Engineer: The target is a bacterial SCP2 domain-containing protein, possibly just one domain of it: MTSIFNKKKDKIISKALQLVANILINDYGKLVEFVVNSKDKTIFLKVLLKGEKEALKINFLNYSIVTECQNTYFQFDSIKTSREWINVFCNKKLPDILKKNKIQIPGYIAAPINSIL

The starting design is a 92-residue minibinder: DFHEKYLKKLEKLRKEAKEKAKKAEKKLAKNGGKSKKEEKKLIKYEAYIPLLDLAEGAFLFLKKNGRLSREKQLKIYEKVKKVMDDIDDDDD

Co-folded model of the target and the binder:
């Protein structure tokens, strides 16, 4: 029940999160790929935004789930994307908004996300 | 209301998954944790639970924000069932 179980669990969790994230973002684009690596604490996304021809690739590094003041957040150390201007923007913005390296999870799905990540 | 039909279907599926996961866990304990059949069942039903929890949460979020139509409810339910079938068919 070790690394093989964790890899199988990551695959199942990735399918579930991809489905739900797609439901939530349907008006803005399509989530083509969602990959959780629970060992490395990374999440890879591939998103085809409406009006775009090329999918945006996003890597969240060293993620964790954090609860603060009754709100639940997806927290990460860094983000790397396939759009260099986003990478530059994030680097320049990090010193000004270090507390904003987290994304609030909607309350309706916070508990199940906290239980699987 | 009519749109709550699929939310109730998801709730029933989650309850069933929890019950079946408990049964598989008990059978594994009797076999000293060495039954491939029961281990596969436990993994499957334990995967259904967070999937169904997430789907219910998404339904409620969309409903609260006025973004949940009749057609969207059915389409989401069908996609959830397809993911459940994929998990069931994942045989390594």
């Amino acid at each position: 029940m070790t690394s093989i179980f964790n890899k199988k669990k990551d695959k199942i969790i990735s399918k579930a999160l991809q489905l739900v994230a797609n439901i939530l973002i349907n008006d803005y684009g399509k989530l083509v790929e969602f990959v959780v690596n629970s060992k490395d604490k990374t999440i890879f996304l591939k998103v085809l935004l409406k009006g775009e021809k090329e999918a945006l690739k996003i890597n969240f590094l060293n993620y964790s789930i954090v609860t603060e003041c009754q709100n639940t957040y997806f927290q990460f150390d860094s983000i790397k994307t396939s759009r260099e201007w986003i990478n530059v923007f994030c680097n320049k913005k990090l010193p000004d908004i270090l507390k904003k390296n987290k994304i609030q999870i909607p309350g309706y799905i916070a508990a199940p996300i906290n239980s699987i990540l | 209301d009519f749109h709550e039909k699929y939310l109730k279907k998801l709730e029933k599926l989650r309850k069933e998954a929890k019950e079946k996961a408990k049964k598989a866990e008990k059978k594994l304990a009797k076999n000293g944790g060495k039954s491939k059949k029961e281990e596969k069942k436990l993994i499957k039903y334990e995967a259904y639970i967070p999937l169904l929890d997430l789907a219910e949460g998404a339904f409620l979020f969309l409903k609260k924000n006025g973004r949940l139509s009749r057609e969207k409810q059915l389409k989401i339910y069908e996609k959830v069932k397809k993911v459940m079938d994929d998990i069931d068919d994942d045989d390594d």

How does it sit?

Analyst: All the structures and binding outcomes here are computational predictions, not measured results. The binder uses its second and third helices. Its L54 lies among target A16, V20, I109, P112 and I113, with binder P50 against target I116 and binder F61 against target L24, P106 and Y108. Around this hydrophobic patch, binder R67 and D90 form salt bridges with target D27 and K11, respectively.

Engineer: What comes of E11A in helix 1 with V83T in helix 3?

Analyst: The pair ranks higher and becomes the working design. Binder position 11 has no stable target contact either way. V83 only grazed target K15 and L19, whereas T83 rests against K15, and binder K72 and D86 gain polar contacts with target D27 and K15. Threonine may suit this charged edge, but neither substitution is tested alone.

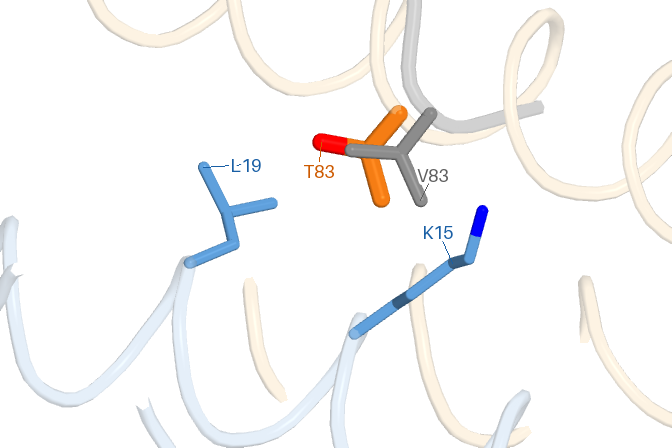
V83T beside target K15 and L19, with the old side chain gray, the new one orange and target residues blue. These views use one predicted model apiece and draw its polar contacts as dashes; the description keeps to bonds found in a majority of the models.

Engineer: And Y48L in helix 2 with D86E in helix 3?

Analyst: Predicted binding is about the same, so the working design stays. Binder position 48 remains out of contact. E86 loses aspartate's backbone hydrogen bond with target K15, and binder K72 loses its salt bridge, perhaps offset by a new one between binder D91 and target K8.

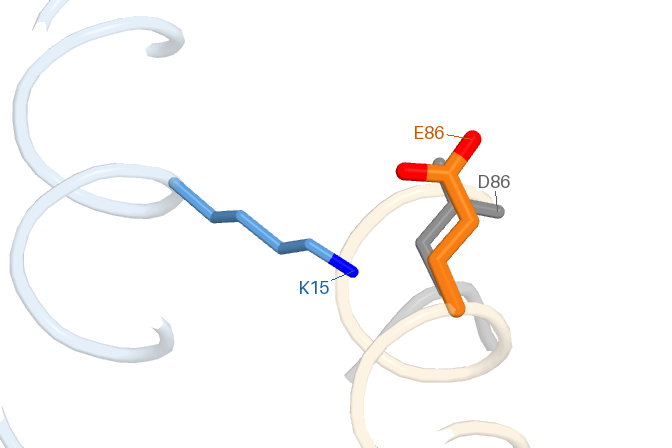
D86E beside target K15.

Engineer: What about P50W in helix 2 with K72H in helix 3?

Analyst: That scores below the working design. Tryptophan still meets target I116, but histidine gives up the salt bridge to target D27 and only brushes N26. Either the added bulk or the lost charge pairing could be responsible.

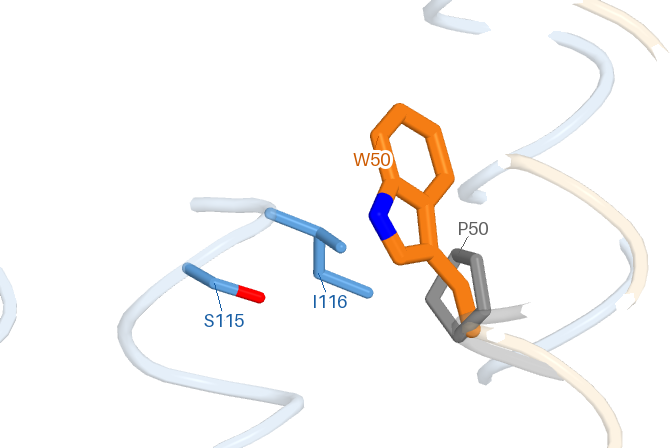
P50W beside target S115 and I116.

Engineer: How does L54M, in helix 2, fare?

Analyst: It ranks lower. Methionine keeps most of leucine's partners but loses target I113, while binder L60 and K64 leave target Y108 and binder F61 leaves target P106. The unbranched chain may fill this hydrophobic site less completely here.

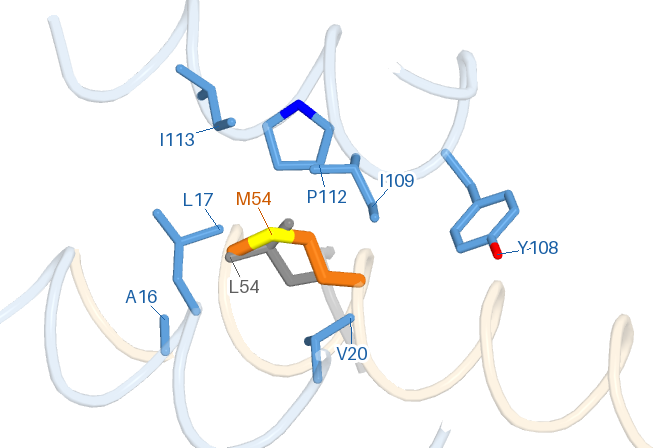
L54M among target A16, V20, I109, P112 and I113.

Engineer: What does K72F do by itself?

Analyst: It is expected to enhance affinity and is carried forward. The salt bridge to target D27 gives way to a ring lying against target I23 and N26, and binder L51 reaches target L19. Covering nonpolar surface plausibly pays more than an ion pair that competes with water.

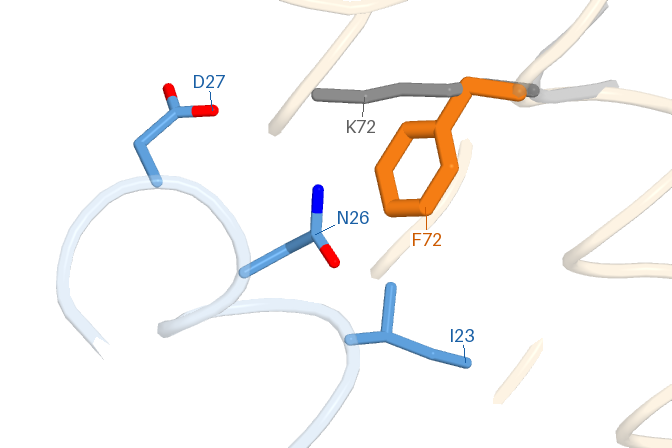
K72F beside target I23, N26 and D27.

Engineer: On that design, what about L54M with D92N at the binder's tail?

Analyst: Predicted binding is weaker, and the pair is dropped. M54 picks up target L17 but again loses I113, and the same contacts with target Y108 and P106 disappear. N92 gives up a faint touch on target K8. The resemblance to the earlier L54M step suggests methionine is the cause.

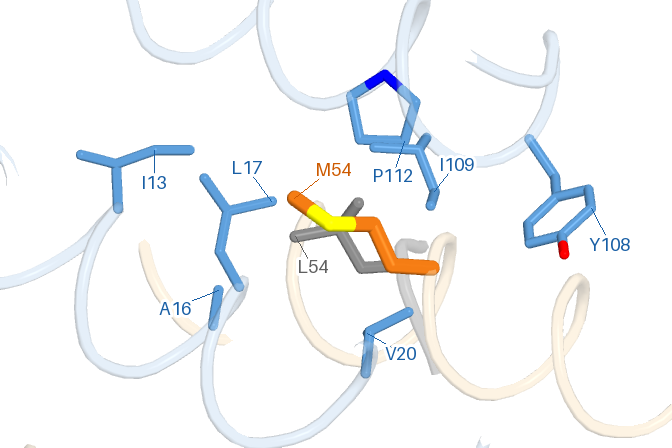
L54M among target A16, L17, V20, I109 and P112.

Engineer: Suppose we combine L60N in helix 2 and I87Q in helix 3?

Analyst: That ranks far lower. N60 loses leucine's contact with target Y108. I87 lay loosely by target I12 and K15, while Q87 leans on I12 and hydrogen-bonds to target K8. The whole binder shifts, losing contacts with target L19, L24 and P106. Both substitutions replace a hydrophobic side chain with an amide, and either might unsettle the fit.

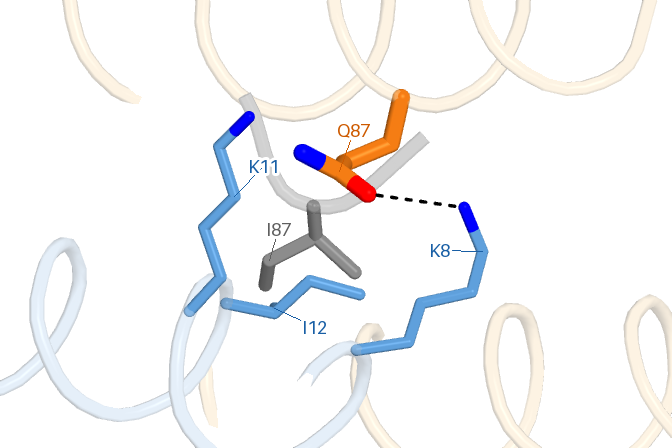
I87Q near target K8, K11 and I12, with the old binder superimposed on the new pose.

Engineer: And P50A alone?

Analyst: By the model, it is less likely to bind. Proline sat against target I116, while alanine only skims I116 and P112, and binder A47 loses target I12. Proline's ring seems to fill space that a methyl group cannot.

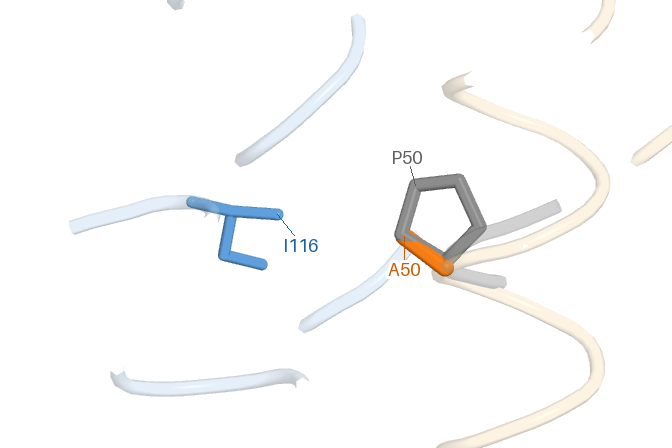
P50A beside target I116.

Engineer: What happens with A55N in helix 2 and D90R in helix 3?

Analyst: The variant scores far below the working design. The model cannot place it reliably, so only the old contacts offer clues. A55 lay just within reach of target V20, and D90 formed salt bridges with target K11 and K15. Asparagine may crowd a nonpolar spot and arginine may repel the lysines, but their effects cannot be separated.

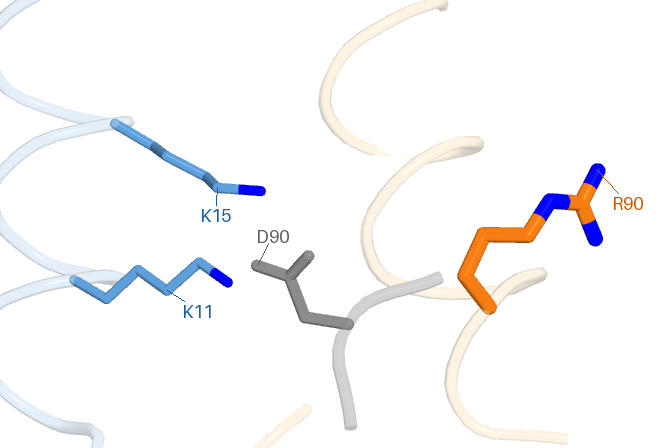
D90R near target K11 and K15, with the variant superimposed on the earlier design's pose.

Engineer: How about F72Y and D91N, both in helix 3?

Analyst: They rank about level with the working design, which is retained. Y72 stays against target N26 and trades nonpolar contact with target I23 for a hydrogen bond to its backbone. N91 loses a marginal contact with target K8. Either aromatic ring appears acceptable.

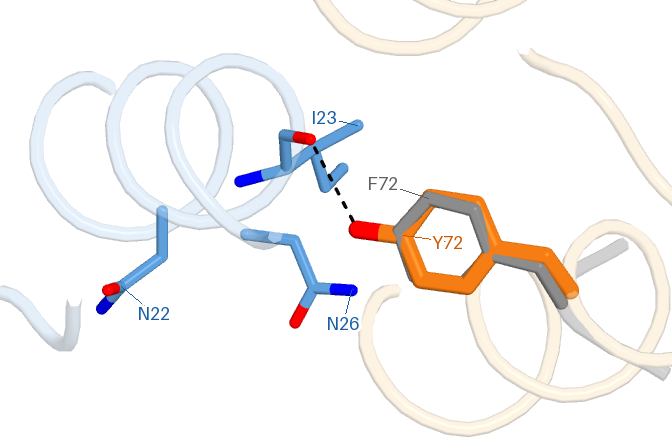
F72Y beside target N22, I23 and N26.

Engineer: What does I76F do, a turn further along helix 3?

Analyst: It is expected to reduce affinity. Both side chains lie against target I23, so the contacts do not explain the drop.

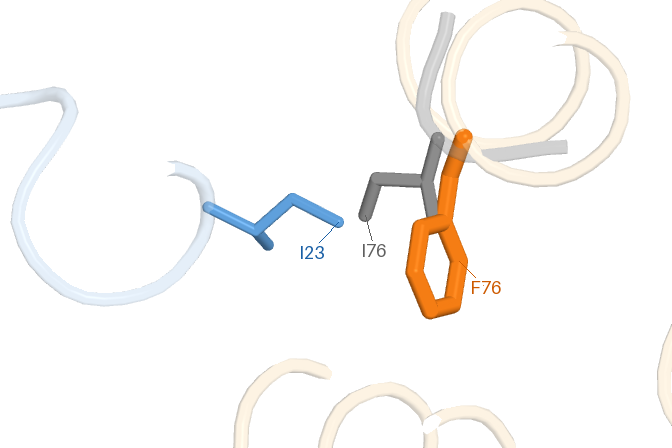
I76F beside target I23.

Engineer: And K40L in helix 2, together with D92N?

Analyst: Predicted binding is stronger, and both enter the working design. K40 had no lasting contact, but L40 settles against target F5 and K8. Binder K36 and E39 also reach F5, and K36 meets target I4. N92 loses its light touch on K8. Leucine probably extends the hydrophobic interface, although this step does not isolate it.

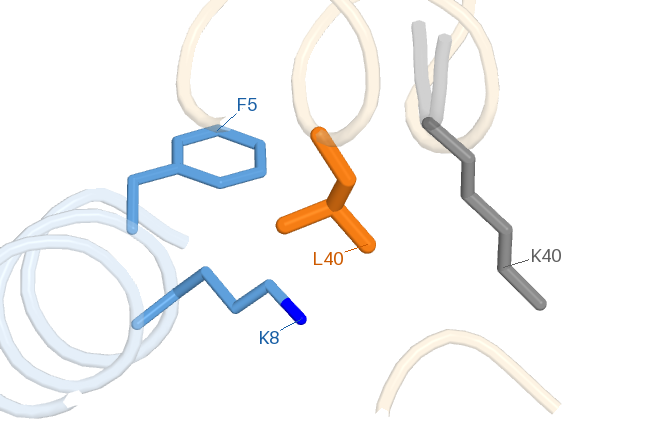
K40L beside target F5 and K8.

Engineer: How does P50A fare in this background?

Analyst: It ranks far lower. Proline's close fit against target I116 becomes glancing contact with P112, S115 and I116. Binder L54 also loses target A16, and binder K36 loses target I4, which suggests that proline helps seat the wider helix.

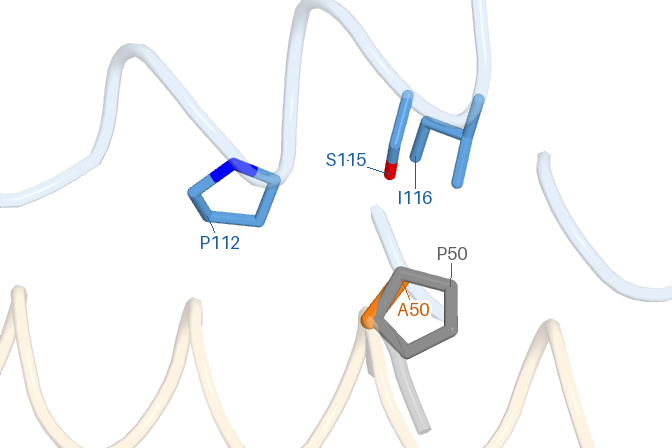
P50A beside target P112, S115 and I116.

Engineer: What about G57Y in helix 2?

Analyst: That scores below the working design. Glycine hardly reached target Y108 and I109, while tyrosine presses against both and L24. Contacts with target I23 appear too, but binder L51, L54 and F61 lose target L19, A16 and P106, respectively. The ring may win its contacts by displacing its neighbours.

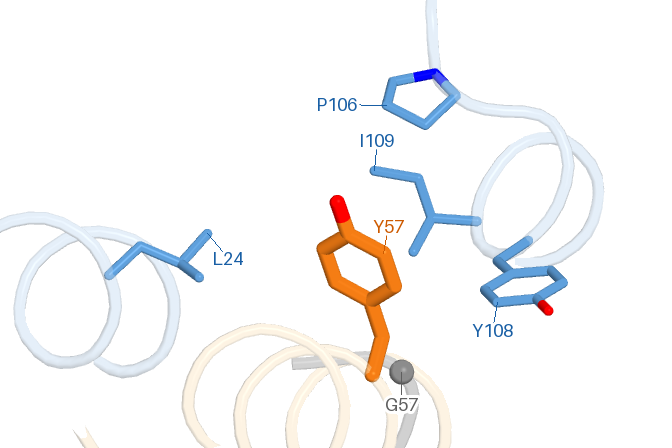
G57Y among target L24, P106, Y108 and I109.

Engineer: What follows from L40M with F72L?

Analyst: Predicted binding is much weaker. M40 still meets target F5 and K8, but L72 loses the ring's hold on target I23 and N26. Binder K36 also leaves target I4 and F5, and binder K44 leaves target I12. Leucine may be too short at position 72, though methionine could share the blame.

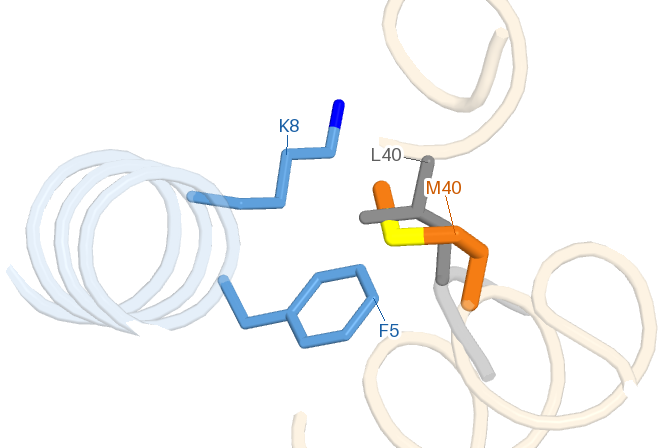
L40M beside target F5 and K8.

Engineer: And L54M on the present working design?

Analyst: It scores about the same, so leucine stays. This time methionine keeps all of leucine's partners, including target I113, and adds target L17. The same contacts with target Y108 and P106 vanish as before, so keeping I113 may be what separates this result from the earlier ones.

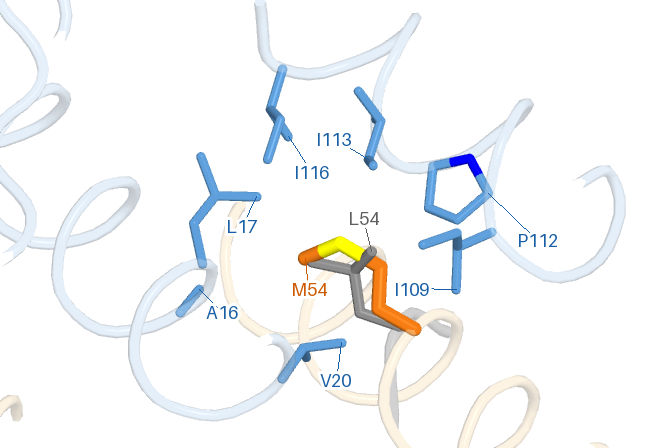
L54M among target A16, L17, V20, I109, P112 and I113.

Engineer: What does I76T do?

Analyst: It is less likely to bind, according to the model. Threonine still touches target I23, but binder L51 and T83 both lose target L19. Since phenylalanine also ranks lower, isoleucine's particular size and shape seem to matter.

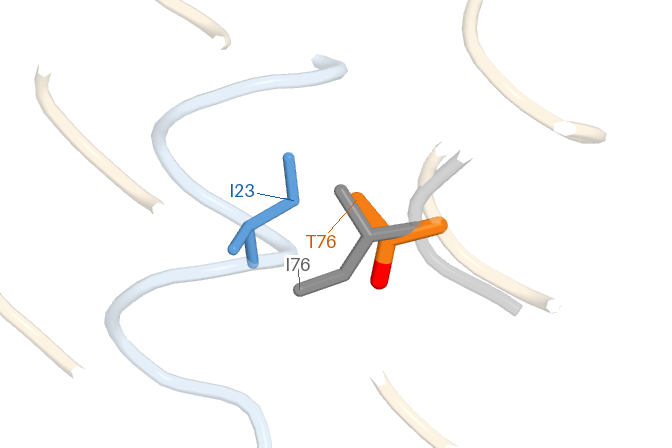
I76T beside target I23.

Engineer: Which design comes out best overall?

Analyst: The one carrying E11A, K40L, K72F, V83T and D92N. It ranks far above the start, and its interface is confidently predicted: DFHEKYLKKLAKLRKEAKEKAKKAEKKLAKNGGKSKKEELKLIKYEAYIPLLDLAEGAFLFLKKNGRLSREFQLKIYEKVKKTMDDIDDDDN

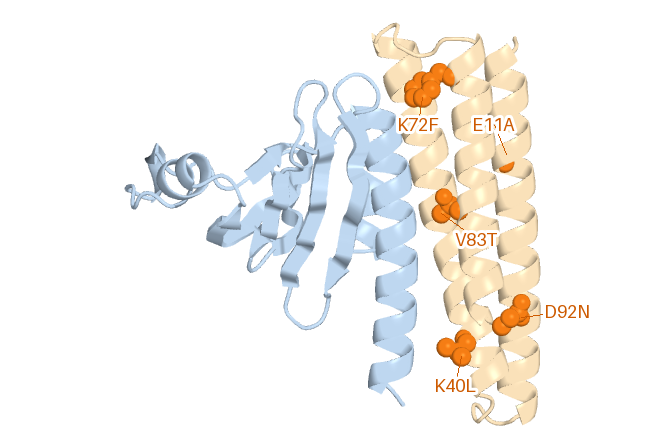
The final complex, with the target pale blue, the binder pale orange and side chains that differ from the start as orange spheres.

Engineer: So what does this target want from a binder?

Analyst: The predictions favor a long, closely fitted hydrophobic face. At its centre, they favor binder L54 reaching target I113, P50 against target I116, and I76 against target I23, with binder L60 and F61 retained on target Y108. An aromatic ring at binder position 72 suits target I23 and N26. Leucine at 40, by target F5, and threonine at 83, by target K15, also look useful, though each arrives with another substitution. Acidic binder D90, facing target K11 and K15, is probably worth keeping.

They disfavor shrinking P50 to alanine, putting a large ring at 57, and replacing I76 with a bulkier or more polar residue, while methionine at 54 is neutral at best. Paired substitutions also caution against amides on the hydrophobic face and positive charge opposite the target's lysines.